# Side-chain changes in an antibody against a Lactobacillales acyltransferase

The starting design is an antibody Fv whose loops rest on the strands and loops of an acyltransferase from Lactobacillales. All structures and binding outcomes here come from computation, not measurement.

Target: MLVEKSGKVIIGNRVFFNNFCSINAMLSVTIDDDCIFGENVKIYDHNHCYQDRSQSISKQGFSTAAIQIGRNCWIGSQVTILKGVTIGDNSIIGAGVVVYQDVPENSIILSNGEIRKYG

Starting design: VH: EVQLVQSGAEVKKPGASVKVSCKASGYTSELSIDHWVRQAPGQGLEWIGGISLLLGYTVYRRKFQGRVTMTADTSTSTVYMELSSLRSEDTAVYYCARYDLLEREEVWGQGTLVTVSS VL: DVQVTQSPSSLSASVGDRVTITCRSSQSPPKFIFLLGLSWYLHKPGKAPQLLIYEVSKRASGVPDRFSGSGSGTDFTLTISSLQPEDFATYYCMQDDLYRYTFGQGTKVEIK

Predicted complex (target, then binder):
Amino acid sequence: MLVEKSGKVIIGNRVFFNNFCSINAMLSVTIDDDCIFGENVKIYDHNHCYQDRSQSISKQGFSTAAIQIGRNCWIGSQVTILKGVTIGDNSIIGAGVVVYQDVPENSIILSNGEIRKYG
Amino acid sequence: EVQLVQSGAEVKKPGASVKVSCKASGYTSELSIDHWVRQAPGQGLEWIGGISLLLGYTVYRRKFQGRVTMTADTSTSTVYMELSSLRSEDTAVYYCARYDLLEREEVWGQGTLVTVSS
Amino acid sequence: DVQVTQSPSSLSASVGDRVTITCRSSQSPPKFIFLLGLSWYLHKPGKAPQLLIYEVSKRASGVPDRFSGSGSGTDFTLTISSLQPEDFATYYCMQDDLYRYTFGQGTKVEIK
């Protein structure tokens, strides 16, 4: 697993990462206790800026926003978690999902993006 | 009510492969985790592996790693287990089981007898 | 790897008896709500196994009140408060470690 460079990464107790996961933090990524990550999960608390069309994307710097993942979450394989996302406690993210909005607690995100509340 | 219907009994020679199917009626497999468990004559239950399409997760008991492949076909609601390089000790009843994450319910197939004899 | 051991391996009992089966694992079950955790199964010859108890003490749908589970850490118990004729079977504990199942060796409950 590749862990970040310039940002802060805090990982709670009993957190499991399967193969090929990466955390790339420029600001802050926090993962609470008892979370499980599938294969090839990518976490980015930043994105390239791209609004200035007179410059290449690589020269426009980064926008950042902290990521928080609650306790007891299961992140499916091939999931990408984008900047500023908060995932509430006891939630499952289905495989292949790109998470760009907050996920409430006690939720299951299906592979088609549909949210199912439970409990 | 969900039912799991498995393919019929098979007789195989040592060194062959067998592919057992497990077809679900009733609801999508995305919210479930499917497992394969066998029982050889006079033995207890033995877990072989599991597959979850929701989580993108396939896991095999270490003993079977390299000889077992589990796949799923969501269009037919069918899960498959293929066991290769069969030996006489692979003679067993093979069960599929499906655990639904939301309902917290588990359903088992009827079992498939696989006999490996020379 | 997790090891799961049951005791006793067999017992004889009469209808109406209180039966207790114990299970010990080498590691505590994960505390993830979507797993079965420490669970108990019933299995009769010629029938598919049946889930009785999941997450230590939760009865599966349709399972009678006479079945109860308890325990913590690595030590767990299945209790049948008043044995019925249909309860003569082999019972297995199972620990679910992130979708890796480990069954105990089984406890055969026979009619006395």

Residues are numbered sequentially along each chain. Heavy-chain Leu55 and Tyr57 and light-chain Phe32, Leu35, Leu98 and Tyr99 gather around target Trp74. Other hydrophobic residues cover target Ile92, Ile108, Leu110 and Tyr118, while the heavy chain hydrogen-bonds to target Ser77, Ala95 and Ser111. This is our first template, the best design so far.

## Round 1

Should we expect better or worse binding from threonine in place of heavy-chain Glu30 and valine in place of light-chain Phe34?

Prediction: Far worse, so the template stays. Glu30 touches target Leu110 and hydrogen-bonds to Ser111, while Phe34 lies against target Ile92 and Tyr118. Shorter side chains may not reach these partners, but the variant cannot be placed reliably, and neither change is isolated.

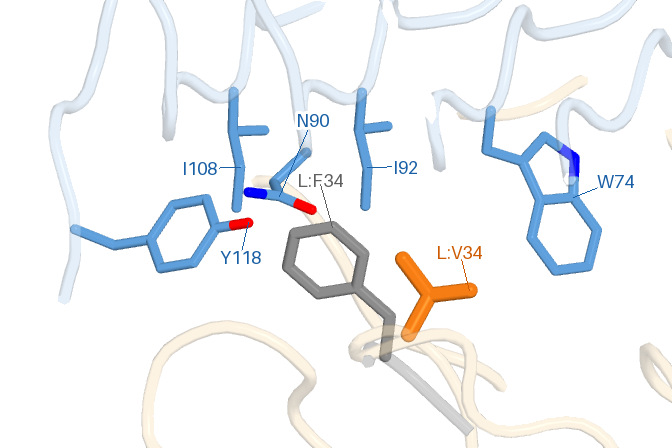
Valine (orange) in place of light-chain Phe34 (gray), overlaid on the template's pose, with target residues including Ile92 and Tyr118 (blue). Each close-up shows one of several predicted models, with close polar atoms joined by dashes; the text counts only contacts that most of the models share.

## Round 2

Would phenylalanine in place of heavy-chain Leu55 be a gain or a loss?

Prediction: A loss. Leu55 rests on target Trp74 while its backbone hydrogen-bonds to Ser77. A bulky ring might disturb that arrangement, though the variant's position is uncertain. Leucine stays.

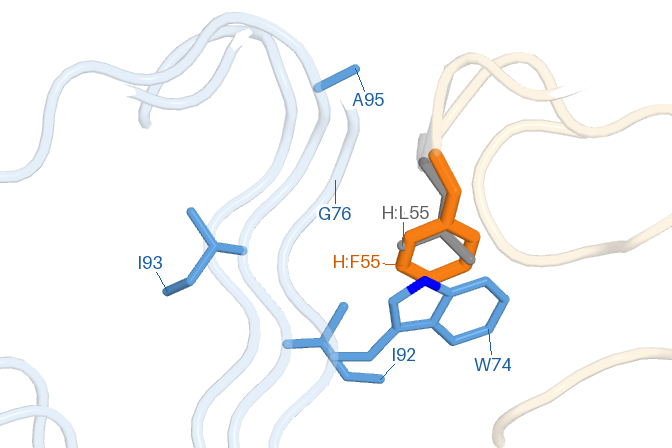
Phenylalanine in place of heavy-chain Leu55, with target Trp74, Gly76 and Ile92.

## Round 3

Does isoleucine in place of heavy-chain Leu54 reduce affinity?

Prediction: Yes, it does. Leu54 contacts target Ile92 and shares a backbone hydrogen bond with Ala95. Isoleucine branches nearer the backbone and may fit poorly, but no dependable model shows how. The template stands.

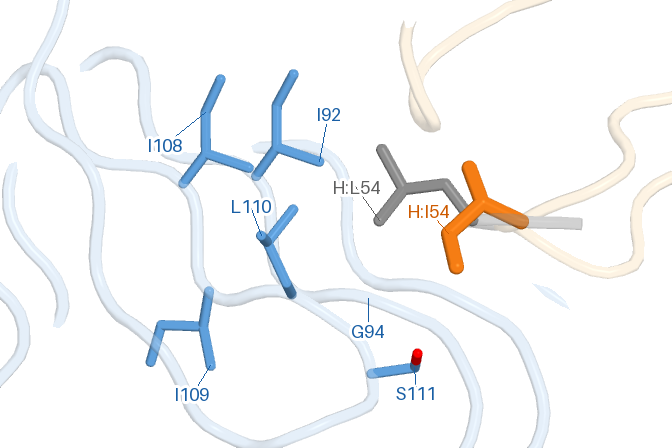
Isoleucine in place of heavy-chain Leu54, with target Ile92, Gly94 and Leu110.

## Round 4

What happens with leucine in place of light-chain Phe34 and arginine in place of light-chain Tyr99?

Prediction: Binding is about the same. Leucine keeps the contacts with target Ile92 and Tyr118, and arginine, like tyrosine, lies against target Trp74. Light-chain Phe32 adds contact with target Asp34. Preserved packing may explain the tie; neither change is kept.

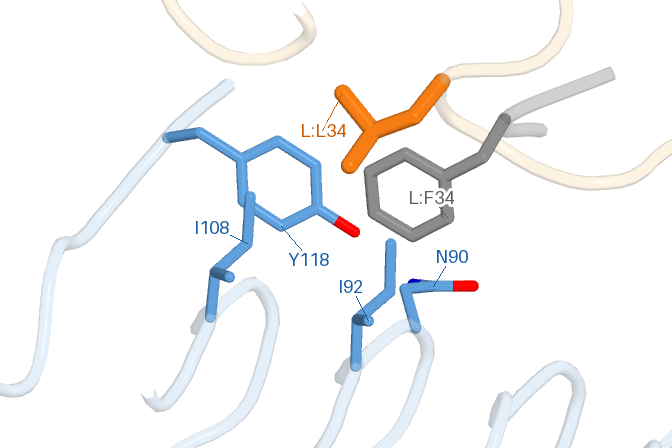
Leucine in place of light-chain Phe34, with target Ile92 and Tyr118.

## Round 5

Can you tell whether alanine in place of light-chain Lys31, with asparagine in place of light-chain Phe32, improves or worsens binding?

Prediction: The pair improves it and enters the template. Lys31 grazes target Asn72; alanine brushes Arg14 and Asp34 as well. Phe32 lies against target Ile36, Asn72, Cys73 and Trp74, whereas asparagine keeps Ile36 and hydrogen-bonds to the backbone of target Asp34 and Cys73.

Light-chain Ile33, Phe34 and Leu35 gain contact with target Asn72, Asn90 and Ile36, respectively. Heavy-chain Glu30 and Leu31 leave target Leu110, and Glu30 loses a bond to target Ser111. An amide plausibly suits this exposed backbone, but neither change can claim the credit alone.

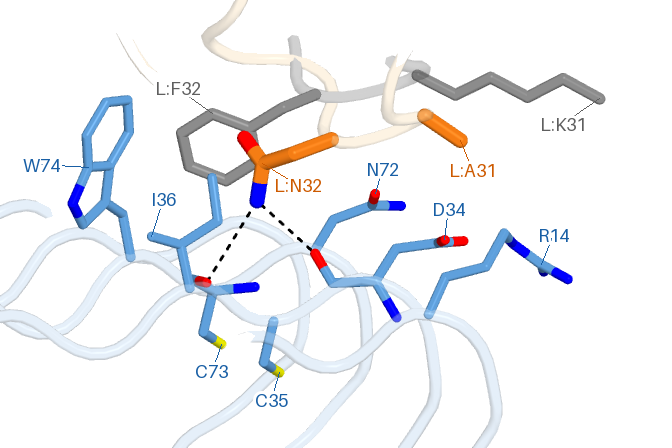
Asparagine and alanine in place of light-chain Phe32 and Lys31, with target Asp34, Ile36, Asn72 and Cys73.

## Round 6

Would tryptophan in place of light-chain Ile33 make the binder better?

Prediction: Probably not; it looks worse. Isoleucine touches target Asn72 and Asn90. Tryptophan trades Asn72 for target Ile92 and Tyr118, hydrogen-bonding to Tyr118 and the Asn90 backbone. Heavy-chain Glu30 regains its contacts, but light-chain Asn32 loses target Ile36, and light-chain Phe34 loses target Asn90 and Tyr118. The large ring seems to displace its neighbors. Isoleucine stays.

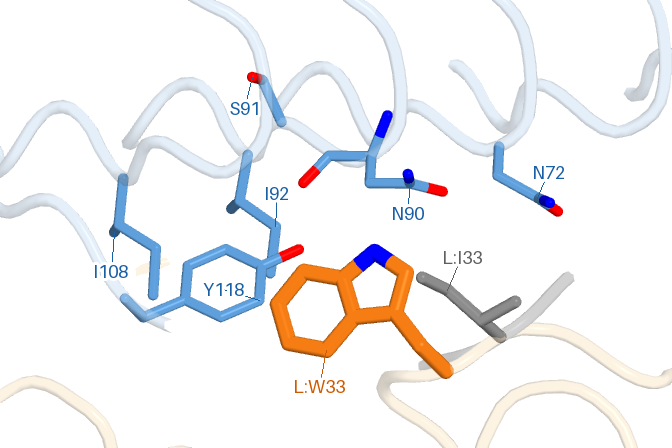
Tryptophan in place of light-chain Ile33, with target Asn90, Ile92 and Tyr118.

## Round 7

Is binding better or worse with methionine in place of heavy-chain Leu102 and phenylalanine in place of light-chain Leu35?

Prediction: Far worse, so both leucines stay. Methionine preserves contact with target Ile108 and Tyr118. Phenylalanine keeps target Ile36 but loses Trp74. That loss makes the light-chain change the likelier culprit, although either could contribute.

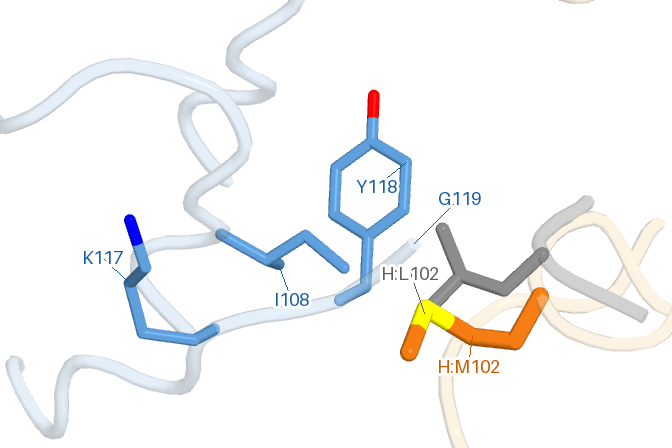
Methionine in place of heavy-chain Leu102, with target Ile108 and Tyr118.

## Round 8

Is asparagine in place of heavy-chain Leu55 a gain or a loss?

Prediction: A large loss, and the template stands. A polar amide is probably a poor substitute for leucine against target Trp74. The variant has no trustworthy placement, so the fate of the bonds to target Ser77 is unknown.

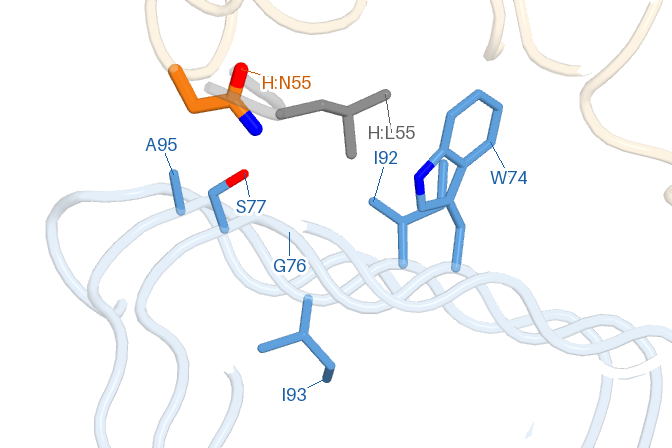
Asparagine in place of heavy-chain Leu55, overlaid on the template's pose, with target Trp74 and Ser77.

## Round 9

Does histidine in place of heavy-chain Tyr57 reduce affinity?

Prediction: No, it leaves it about as it is. Tyrosine leans on target Trp74, whereas histidine only skims Asn18. Heavy-chain Glu30 recovers target Leu110 and Ser111. Either that compensates or the tyrosine contributes little. The change is not kept.

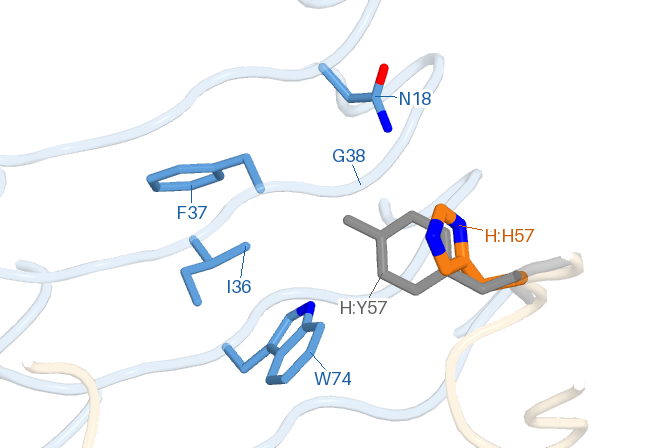
Histidine in place of heavy-chain Tyr57, with target Asn18 and Trp74.

## Round 10

What do isoleucine in place of heavy-chain Gly56 and tyrosine in place of light-chain Ile33 do to binding?

Prediction: They impair it, and neither is kept. Glycine's backbone bond to target Ser77 gives way to isoleucine packing against Ala95. Tyrosine retains target Asn72 but exchanges Asn90 for Tyr118. Heavy-chain Glu30 and Leu31 regain target Leu110, and light-chain Phe34 reaches target Ser91. The lost bond, the larger ring or both may outweigh these additions.

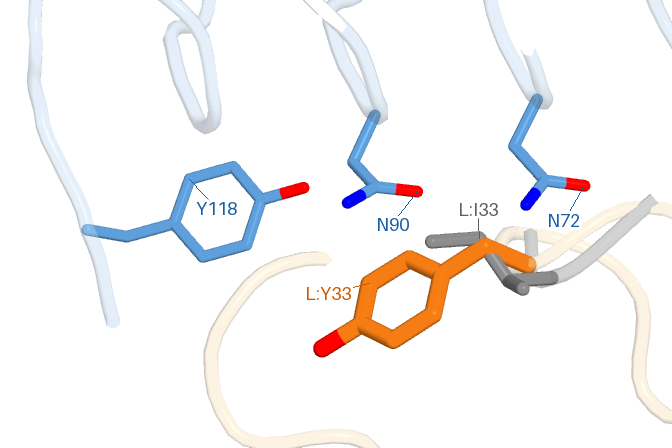
Tyrosine in place of light-chain Ile33, with target Asn72, Asn90 and Tyr118.

## Round 11

Does phenylalanine in place of heavy-chain Asp34 improve or worsen binding?

Prediction: It improves it and joins the template. Neither side chain consistently touches the target, so direct contacts do not explain this. Heavy-chain Glu30 regains target Leu110 and its hydrogen bonds to Ser111, perhaps because the change reshapes their shared loop.

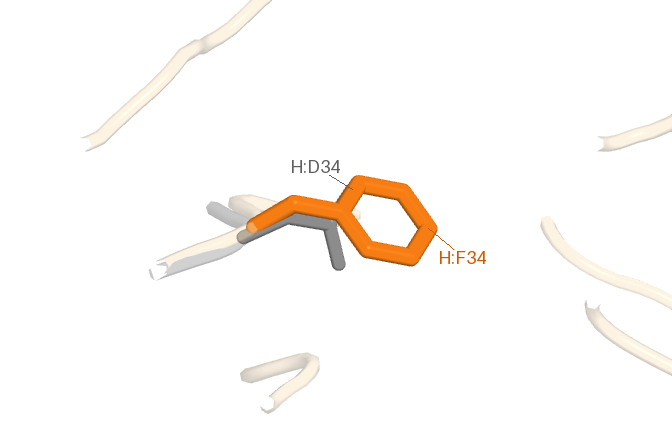
Phenylalanine in place of heavy-chain Asp34, with no target residue near enough to draw.

## Round 12

Would proline in place of light-chain Leu98 make the binder better?

Prediction: Probably, yes, and it is carried forward. Both residues contact target Phe16 and Ile36. Elsewhere, heavy-chain Leu54 gains target Ile92, heavy-chain Leu101 gains target Trp74, and light-chain Tyr99 gains target Phe16. Proline restricts the backbone and may hold its loop in a shape that seats the antibody better.

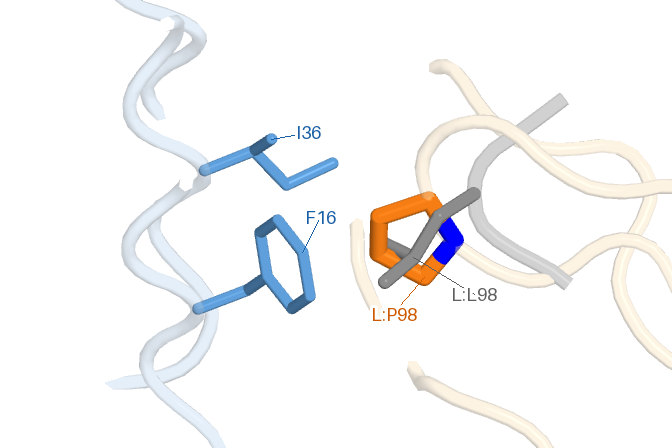
Proline in place of light-chain Leu98, with target Phe16 and Ile36.

## Round 13

If we order the variant with tryptophan in place of light-chain Leu35, should we expect better or worse binding?

Prediction: Far worse. Tryptophan touches target Ile36 and Trp74, as leucine does. However, light-chain Asn32 loses its bond to target Cys73, light-chain Tyr99 loses target Asn18, and heavy-chain Leu54 loses target Ile92. The extra bulk may wedge the surfaces apart. Leucine stays.

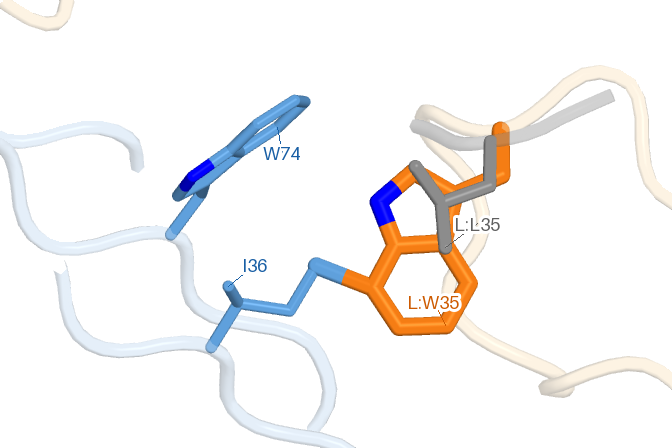
Tryptophan in place of light-chain Leu35, with target Ile36 and Trp74.

## Round 14

On the present template, is asparagine in place of heavy-chain Leu55 a gain or a loss?

Prediction: Again a large loss, so leucine remains. Asparagine touches and hydrogen-bonds to target Ser77, but leucine's backbone bonds there and its Trp74 contact disappear. Heavy-chain Leu54 also loses target Ile92, Ala95 and Leu110. Heavy-chain Tyr57 picks up target Asn18 and Glu39, apparently too little compensation.

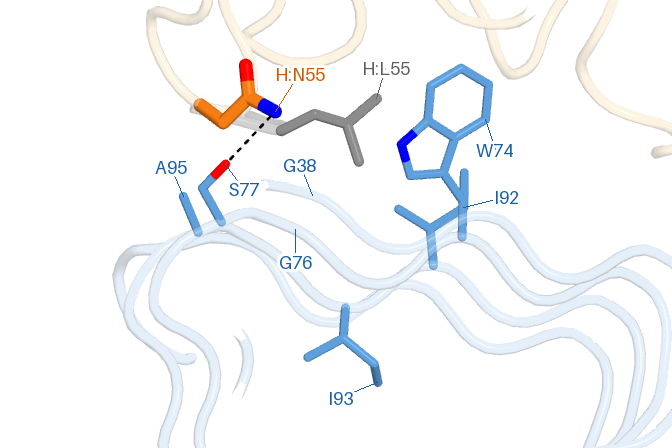
Asparagine in place of heavy-chain Leu55, with target Trp74, Ser77 and Ala95.

## What this target wants

The best design carries heavy-chain Phe34 and light-chain Ala31, Asn32 and Pro98. It is predicted to bind far better than the start, with a confidently modeled interface.

Final design: VH: EVQLVQSGAEVKKPGASVKVSCKASGYTSELSIFHWVRQAPGQGLEWIGGISLLLGYTVYRRKFQGRVTMTADTSTSTVYMELSSLRSEDTAVYYCARYDLLEREEVWGQGTLVTVSS VL: DVQVTQSPSSLSASVGDRVTITCRSSQSPPANIFLLGLSWYLHKPGKAPQLLIYEVSKRASGVPDRFSGSGSGTDFTLTISSLQPEDFATYYCMQDDPYRYTFGQGTKVEIK

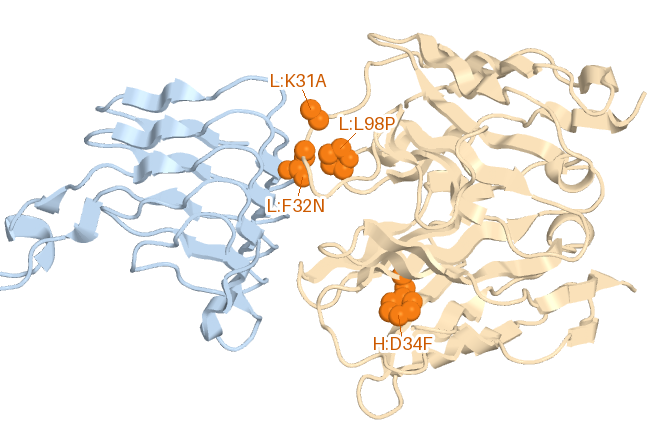
The final complex, target pale blue and binder pale orange, with side chains that differ from the start as orange spheres.

The predictions favor closely fitted hydrophobic side chains over target Ile36, Trp74 and Ile92: leucines at heavy-chain 54 and 55 and light-chain 35, and phenylalanine, or perhaps leucine, at light-chain 34. Hydrogen bonds border this patch, from light-chain Asn32 to the target's backbone and from the backbone of heavy-chain 54 to 56 to target Ala95 and Ser77. Light-chain Pro98 and heavy-chain Phe34 are also favored, possibly for loop shape, while heavy-chain 57 and light-chain 99 appear more tolerant.

The predictions argue against asparagine or phenylalanine at heavy-chain 55, isoleucine at heavy-chain 54, and large aromatic rings at light-chain 33 and 35, where added bulk can cost other residues their contacts.